# Antibody Fv design against a Microbacteriaceae metallopeptidase family protein

The target is a metallopeptidase family protein from Microbacteriaceae: MNTRRDLFEATVRASADYLVDLWPHELASLTIDVLPMPDQPEQVEGVARWRVVPSRMRVVLFRIPIERMSRLHRDDDWHRRLMVESCVFRAVGELIGKDPWELAPDRFRHG

The starting Fv, with heavy (HC) and light (LC) chains each numbered sequentially: VH: EVQLVESGGGLIQPGGSLRLSCVVSGFLVSLQGMSWIRQAPGKGLEWVSVIVLSGKTNYADSVKGRFTISRDSSQNTLYLQMNSLRAEDTAVYYCARGQNEFDAWGQGTLVTVSS VL: DIQMTQSPSPLSASVGDRVTITCQASQDISNKLNWYQQKPGKAPKLLIHDATSLQAGVPSRFSGSGSGTDFTFTISSLQPEDIATYYCQQDKTIPLTFGGGTKVEIK

Predicted complex (target, then binder):
């Protein structure tokens, strides 16, 4: 019973592959961890959806908080994939110091 | 939790081939750098090979052209195909998570290359 | 290739002693150095990454310092369970290379 987890992980892999194809030099050492929740949740703010470790070129995604974001809007496969992809792009952008529209211009629409 | 379990080691003659497997649980093998590291009996550690998230691979010079690292995402398994084995390849082979620091290790599997 | 030279090896000390192991790289590796502990018959365990950063769950008596070519690993007060071989390893350049190891023994 983890079809949503399987789709989450597949979306993460596809998003990472897309970015590595665009930025092969900058993301040559990229690694991505997927954990259910942070070890120490935020106290009064929402639970973090990701964390970056620039010294290791590492992104840690927190699956449950990301999945909650999808449920609050529309909980279908398209919206879930869009939310997961957005989180990957924003986390990788934070990791290497690029705004999401710089990182993935074909995937972001301007206002 | 995180587990890495190697298998496929054994006794083989020089020139032979073996395929090592490392079954991983607690993380996705395809989203991490994964390495093989070996240790000859009574000796130190030697990095052997890495496969990174993009699928790019690198090898120690001593094994280039003879060893191939690969992975199977559906089985969450890392492999090391070892061909043209030599006596100096005799070692415990560890599967490790990482491409820089190695923060999770299996128990190792012994490969003995001897007549 | 970057050669990593560890000293001393072996090292004998008493429980409670401060233990210092050095590691020298053949060229500048910035802070790209990791330290491992290996007990007999066991896989290595990562203690320190990026020269100074302690892994979660590792006792605070372990520490690392240095950058460039000269690095130091310290156990502030040696405990009986710290008997092991310690390895440094650089991750600046492929091939990744380890030091020769320092076996720490109790007197």
């Amino acid at each position: 019973m983890n079809t949503r987890r399987d789709l989450f992980e597949a979306t993460v892999r596809a998003s990472a592959d897309y970015l590595v194809d665009l930025w092969p030099h900058e993301l040559a050492s990229l690694t991505i961890d997927v954990l259910p929740m942070p070890d120490q949740p935020e106290q009064v703010e929402g639970v973090a959806r990701w964390r970056v470790v620039p010294s290791r070129m590492r992104v840690v995604l927190f699956r449950i908080p990301i999945e909650r974001m999808s449920r609050l809007h529309r909980d279908d496969d398209w919206h879930r994939r869009l939310m997961v992809e957005s989180c990957v792009f924003r986390a990788v952008g934070e990791l290497i110091g690029k705004d999401p529209w710089e990182l993935a211009p074909d995937r972001f629409r301007h206002g | 939790e995180v587990q890495l379990v190697e298998s496929g080691g054994g006794l083989i003659q020089p020139g032979g081939s073996l395929r090592l497997s490392c079954v991983v649980s607690g993380f996705l093998v395809s989203l991490q750098g994964m390495s093989w590291i070996r240790q000859a009996p009574g000796k130190g550690l030697e990095w052997v090979s890495v496969i990174v998230l993009s699928g790019k691979t690198n090898y120690a010079d001593s094994v280039k052209g003879r060893f191939t690292i690969s992975r199977d995402s559906s089985q969450n398994t890392l492999y090391l195909q070892m061909n043209s084995l030599r006596a100096e390849d005799t070692a415990v082979y560890y599967c490790a998570r990482g491409q820089n620091e190695f923060d999770a290790w299996g128990q190792g599997t012994l490969v003995t290359v001897s007549s | 290739d970057i050669q990593m030279t560890q000293s001393p090896s072996p090292l004998s000390a008493s429980v409670g002693d401060r233990v210092t192991i050095t590691c020298q790289a053949s060229q500048d590796i910035s802070n790209k150095l990791n330290w491992y502990q290996q007990k007999p018959g066991k896989a290595p365990k990562l203690l320190i990454h990026d020269a100074t950063s302690l892994q979660a769950g590792v006792p605070s008596r372990f520490s690392g310092s240095g950058s460039g070519t000269d690095f130091t690993f310290t156990i502030s007060s040696l405990q009986p369970e710290d008997i092991a071989t310690y390895y440094c390893q650089q991750d600046k350049t492929i091939p990744l290379t380890f030091g020769g190891g320092t076996k720490v023994e109790i007197k």

All structures, and the effect of every swap, are inferred from computational predictions rather than measured.

## Around target R56 and R58

The first candidate combines LC N34S and LC H49V. In the starting template, LC N34 hydrogen-bonds to target R56 and LC H49 rests against it. The variant is predicted to be a worse binder than the template. It has no reliable placement on the target, perhaps because the smaller side chains leave R56 poorly supported.

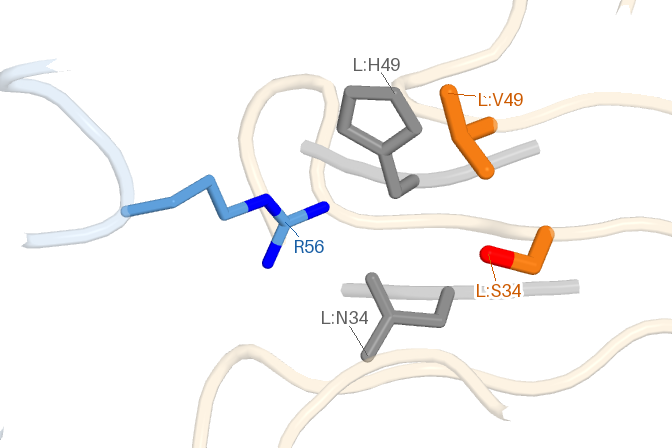
LC H49V and LC N34S beside target R56, with old side chains gray, new ones orange and target residues blue. Throughout, dashed lines are the polar contacts of just the one model drawn; only those that persist from model to model count as bonds in the text.

Logged HC D103E with LC H49E. HC D103 only grazes target R58, while LC H49, a framework residue, lies against target R56. Predicted affinity: improved. HC E103 forms a salt bridge with R58, and LC E49 adds one to its packing on R56. Nearby, HC R97 pairs with target D33 but comes close to R58, HC Q32 trades its hydrogen bonds for packing on target T31, and HC L53 leaves target I32. Better charge matching probably helps, though neither swap can be credited alone. Both enter the template.

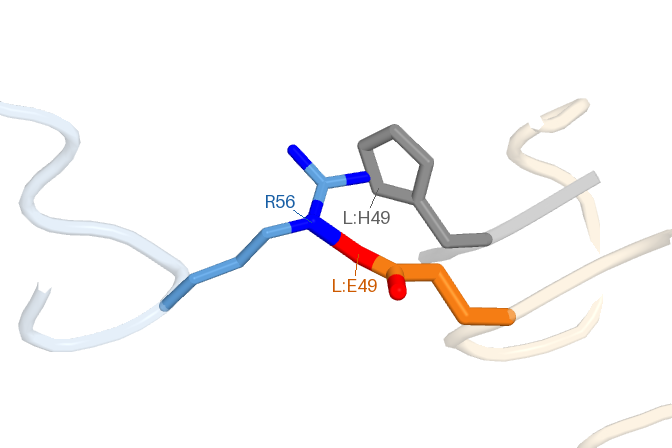
LC H49E beside target R56.

## The heavy-chain loops and their surroundings

Today's candidate is HC S30K, in CDR-H1, where the serine touches target R13 and hydrogen-bonds to it through the backbone. Predicted call: greatly reduces binding. No dependable binding arrangement emerges. A long, positive lysine next to an arginine plausibly brings repulsion or crowding, and the template keeps serine.

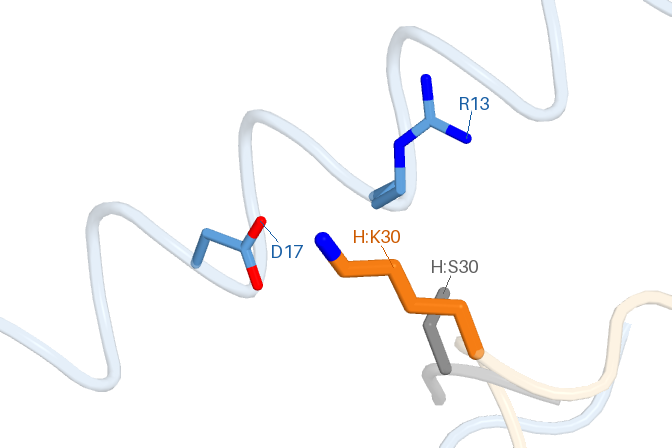
HC S30K with target R13 and D17.

Re: HC Q32L with HC R97H. The glutamine leans on target T31, and the arginine forms a salt bridge with target D33 while sitting near target R58. This candidate is expected to bind far more loosely and is dropped. Its position is too uncertain to assign contacts. Histidine, shorter and mostly neutral, probably cannot replace the salt bridge, but the leucine may also contribute.

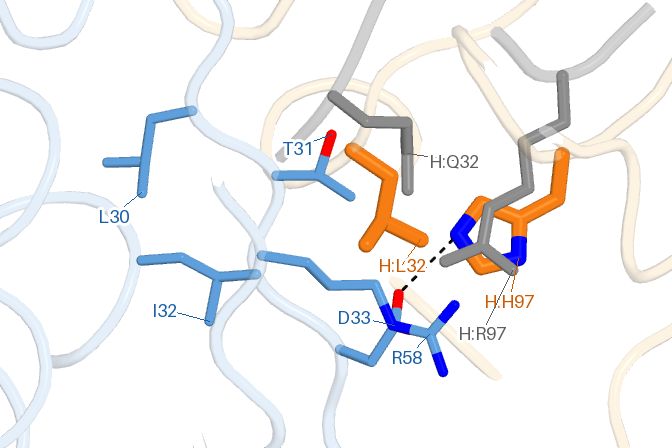
HC Q32L and HC R97H with target L30, T31, I32, D33 and R58.

HC T57I in CDR-H2 comes with LC I94L in CDR-L3. Neither original residue touches the target consistently. The variant is modelled as a better binder than the template. The new residues make no lasting contact either, so the contacts do not explain the gain. Both swaps carry forward.

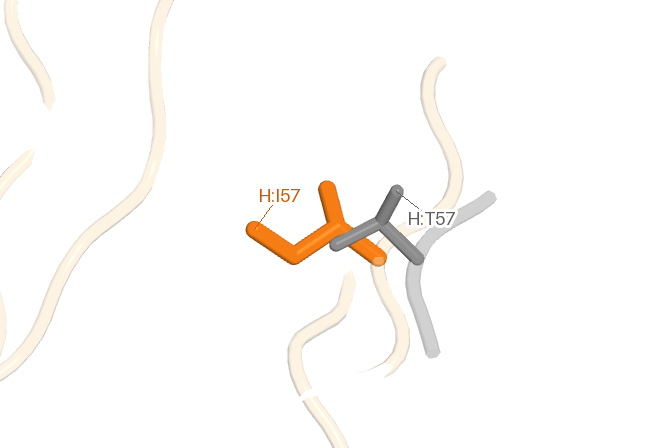
HC T57I, with no target residue near enough to draw.

Logged HC L31T with HC E101Q. HC L31 nestles against target R13 and I32 and shares a backbone hydrogen bond with I32, while HC E101 forms a salt bridge with target R56. Computed affinity: much worse. The Fv no longer settles convincingly on the target. Shrinking a hydrophobic contact or neutralizing an acid could each be responsible, and neither swap is kept.

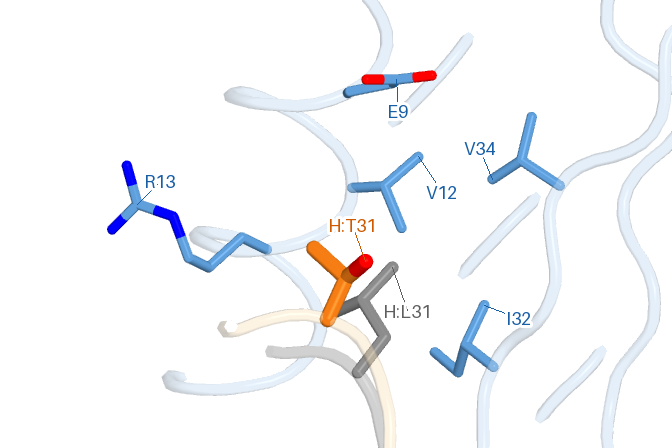
HC L31T with target E9, V12, R13, I32 and V34.

Looking at HC N100G today, in CDR-H3, where the asparagine just brushes target S29. Predicted call: enhances binding. Glycine has no stable contact of its own, but HC Q99 gains a hydrogen bond to the S29 backbone and HC Q32 gains one to target R58. Glycine's backbone freedom may let the surrounding residues seat better. The swap joins the template.

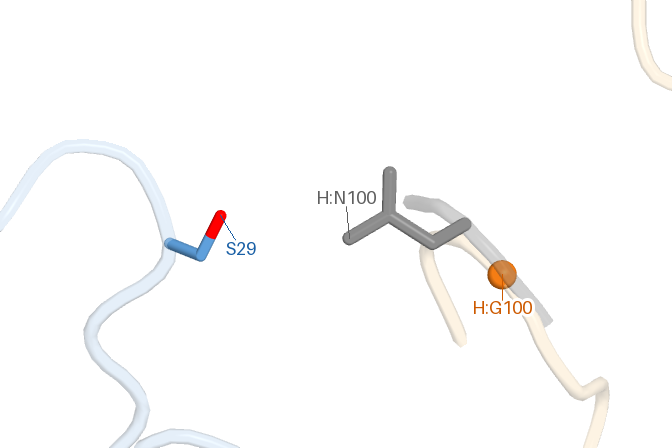
HC N100G near target S29.

Re: HC L53I, in CDR-H2. The leucine fits against target R13, L30, T31 and I32, and its backbone hydrogen-bonds to R13. The candidate is predicted to bind far more loosely. Isoleucine retains only the L30 contact. HC S30 loses its hydrogen bond to R13, and HC Q32 exchanges its bonds to target I32 and R58 for contact with T31. Branching nearer the backbone seems to spoil the fit despite similar hydrophobicity, so leucine stays.

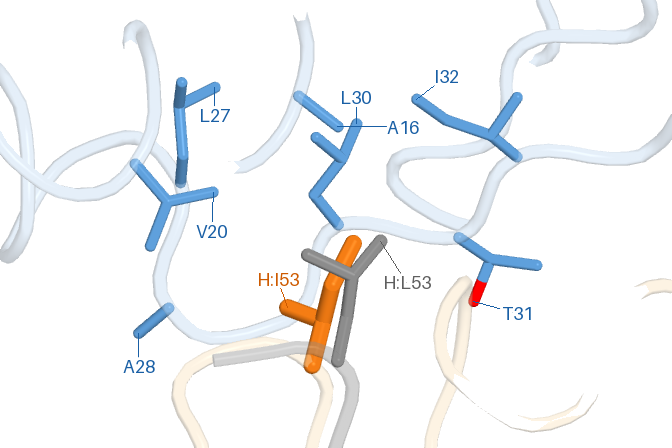
HC L53I with target A16, V20, L27, A28, L30, T31 and I32.

## CDR-H3 and CDR-L2 at the target arginines

HC G100N and HC E103D together restore two starting residues. The glycine has no regular partner, whereas the glutamate now lies along target R56 and forms salt bridges with both R56 and R58. The variant is computed to be a far worse binder than the template and is set aside. HC N100 makes no consistent contact, and HC D103 bridges only to R58. The HC Q32 bond to R58 and HC L53 packing on target R13 also disappear. Shorter reach and a less adaptable loop may both matter.

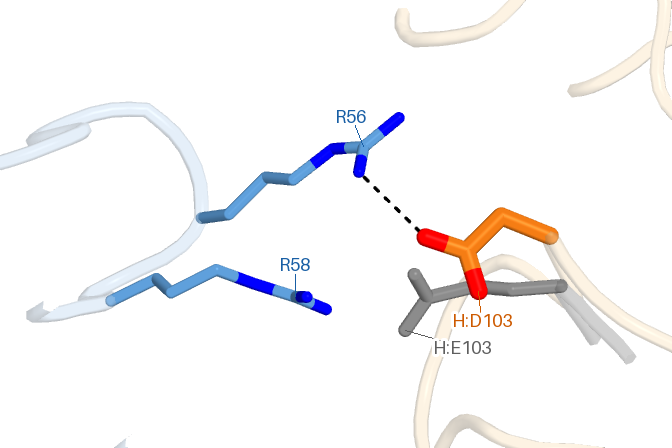
HC E103D with target R56 and R58.

Logged LC Q55E, in CDR-L2, where the glutamine hydrogen-bonds to target R56. Predicted affinity: about the same. Glutamate turns that bond into a salt bridge. R56 already pairs with HC E101, HC E103 and LC E49, so another acid may have little to add. The template is unchanged.

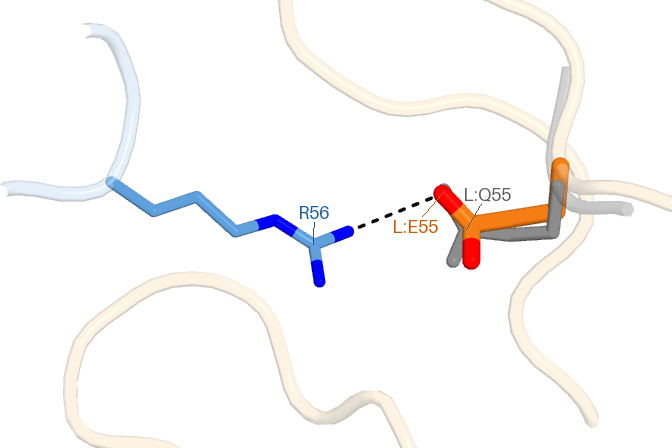
LC Q55E beside target R56.

## CDR-H1 and CDR-H2 along the target helix and loop

Today's swaps are HC L31R and HC S54R. The leucine contacts target R13 and I32 and pairs with the I32 backbone, while the serine only skims target V20. Predicted call: sharply reduces binding. The Fv shifts, with HC R31 hydrogen-bonding to the backbone of target L27 and L30, and HC R54 scarcely reaching V20 and A28. HC G26, F27 and L28 find new contacts, but HC S30 and L53 lose their hold on R13. The bulky, positive side chains probably cannot fit the original arrangement near that arginine. Neither is retained.

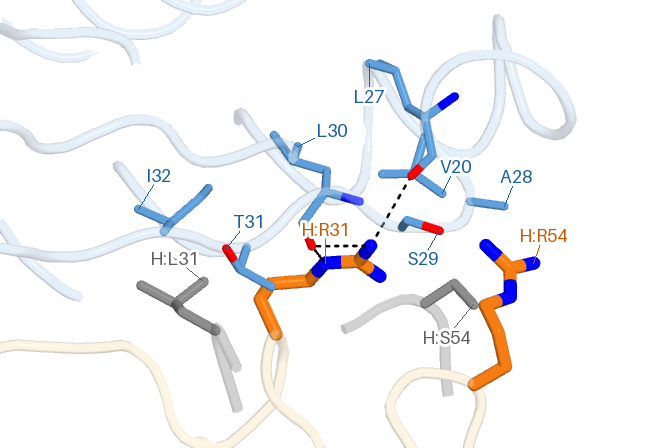
HC L31R and HC S54R with target V20 and L27 through I32.

## The base of CDR-H3

Re: HC E103D alone. The glutamate rests on target R56 and forms salt bridges with it and R58. This candidate is expected to bind more loosely, and glutamate stays. Aspartate holds no lasting contact here. HC Q32 also loses target R58, HC L53 its packing on target R13, and HC R97 its bridge to target D33. Since the charge is unchanged, reach is the likely cause. The penalty is smaller than when HC G100N accompanies it, consistent with a separate benefit from glycine.

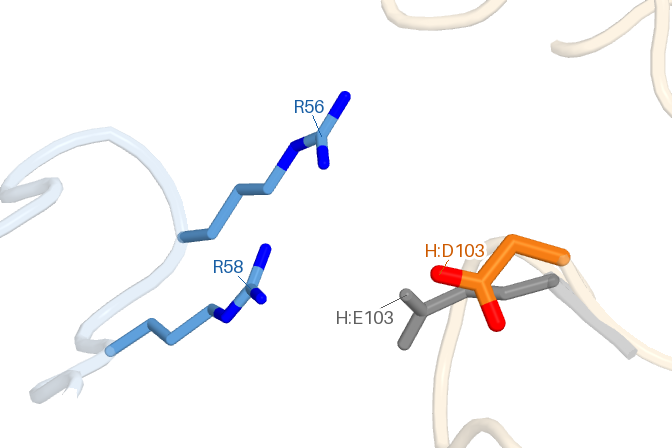
HC E103D beside target R56 and R58.

HC R97Y replaces the arginine that pairs with target D33 close to the like charge of target R58. The variant is predicted to be a far worse binder than the template and is not kept. Tyrosine hydrogen-bonds to D33, but HC Q32 and LC Q55 lose their bonds to target R58 and R56, respectively, and HC L53 stops packing against target R13. The salt bridge appears to be worth more than any relief from repulsion.

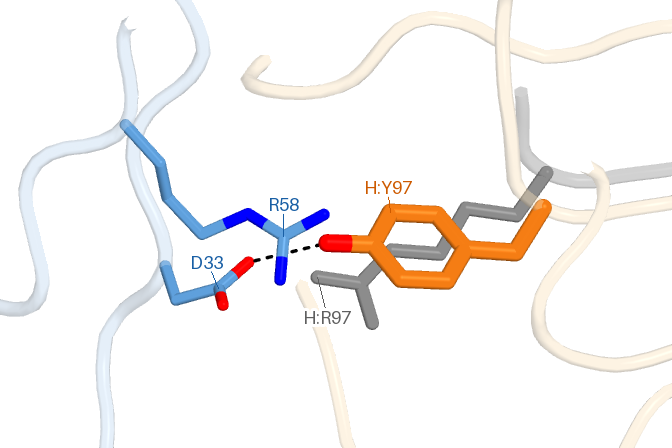
HC R97Y with target D33 and R58.

## Around target R13 and R56

Logged HC L53G, at the leucine that spans target R13, L30, T31 and I32. Modelled affinity: much worse. Glycine makes only glancing contact with L30 and T31. HC S54 gains a hydrogen bond to the target A28 backbone, while HC S30 loses its bond to R13. Together with the isoleucine result, this suggests that both the bulk and the shape of leucine matter. The template keeps it.

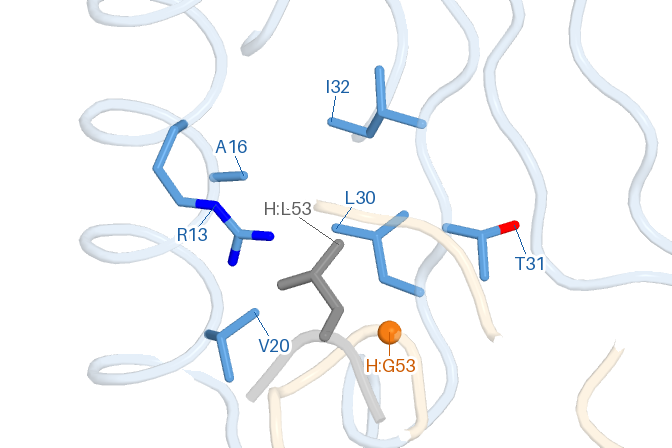
HC L53G with target R13, A16, V20, L30, T31 and I32.

Looking at HC S30V with LC E49D today. The serine's backbone hydrogen-bonds to target R13, and the glutamate forms a salt bridge with target R56. Predicted call: little effect on binding. Valine sits against R13 and aspartate preserves the bridge, although HC L53 loses its R13 contacts. Gains and losses may roughly cancel, and the template stands.

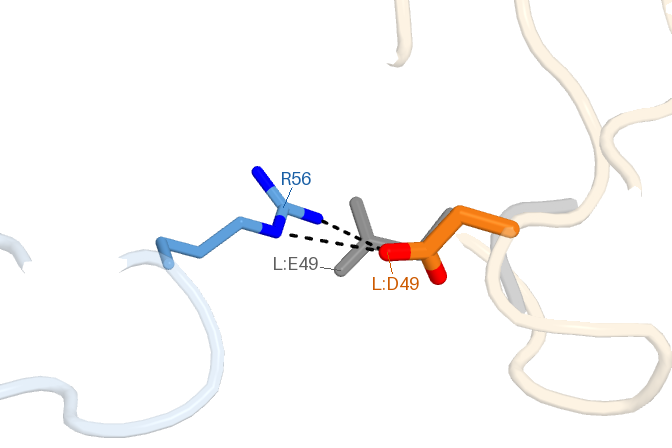
LC E49D beside target R56.

Re: HC S30G, at the serine whose backbone bonds to target R13. The candidate is predicted to bind about as tightly as the template, which stays unchanged. Glycine preserves the hydrogen bond, though HC L53 no longer rests against R13. The serine side chain seems dispensable, so lysine's earlier penalty probably comes from added charge or length.

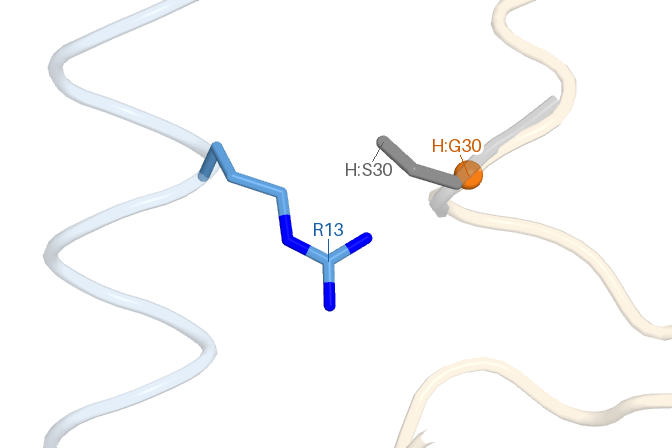
HC S30G beside target R13.

## The whole interface

The best design carries HC T57I, HC N100G, HC D103E, LC H49E and LC I94L. It is predicted to bind far better than the start, with moderate confidence in the modelled interface.

Its sequence: VH: EVQLVESGGGLIQPGGSLRLSCVVSGFLVSLQGMSWIRQAPGKGLEWVSVIVLSGKINYADSVKGRFTISRDSSQNTLYLQMNSLRAEDTAVYYCARGQGEFEAWGQGTLVTVSS VL: DIQMTQSPSPLSASVGDRVTITCQASQDISNKLNWYQQKPGKAPKLLIEDATSLQAGVPSRFSGSGSGTDFTFTISSLQPEDIATYYCQQDKTLPLTFGGGTKVEIK

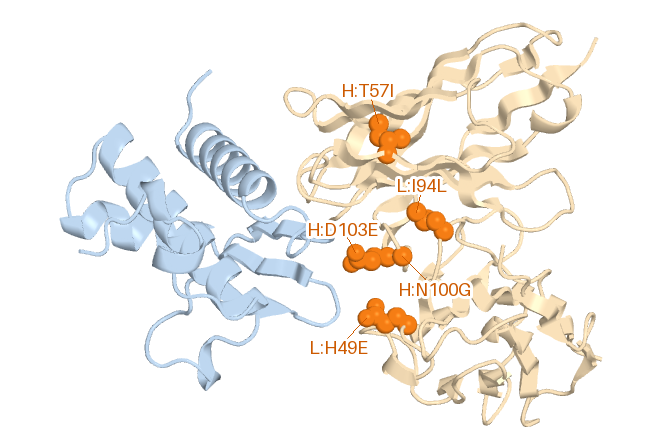
The final complex, with the target pale blue, the binder pale orange and side chains that differ from the start as orange spheres.

The predictions favor acids that can reach target R56 and R58. HC 103 does better with glutamate than aspartate, alongside HC E101 and an acid at LC 49, where aspartate appears tolerated in a paired swap. A further acid at LC 55 brings no clear gain. Opposite target D33, the positive HC R97 is strongly preferred to tyrosine.

Between the target helix bearing R13 and the strand bearing I32, the predictions favor leucine at HC 53 and, on evidence from paired swaps, at HC 31. HC Q32 and Q99 supply hydrogen bonds, apparently helped by glycine at HC 100, and HC 30 accepts small, neutral residues. The changes to avoid are long, positive side chains near target R13, shrinking or reshaping HC L53, and removing the salt bridges made by CDR-H3.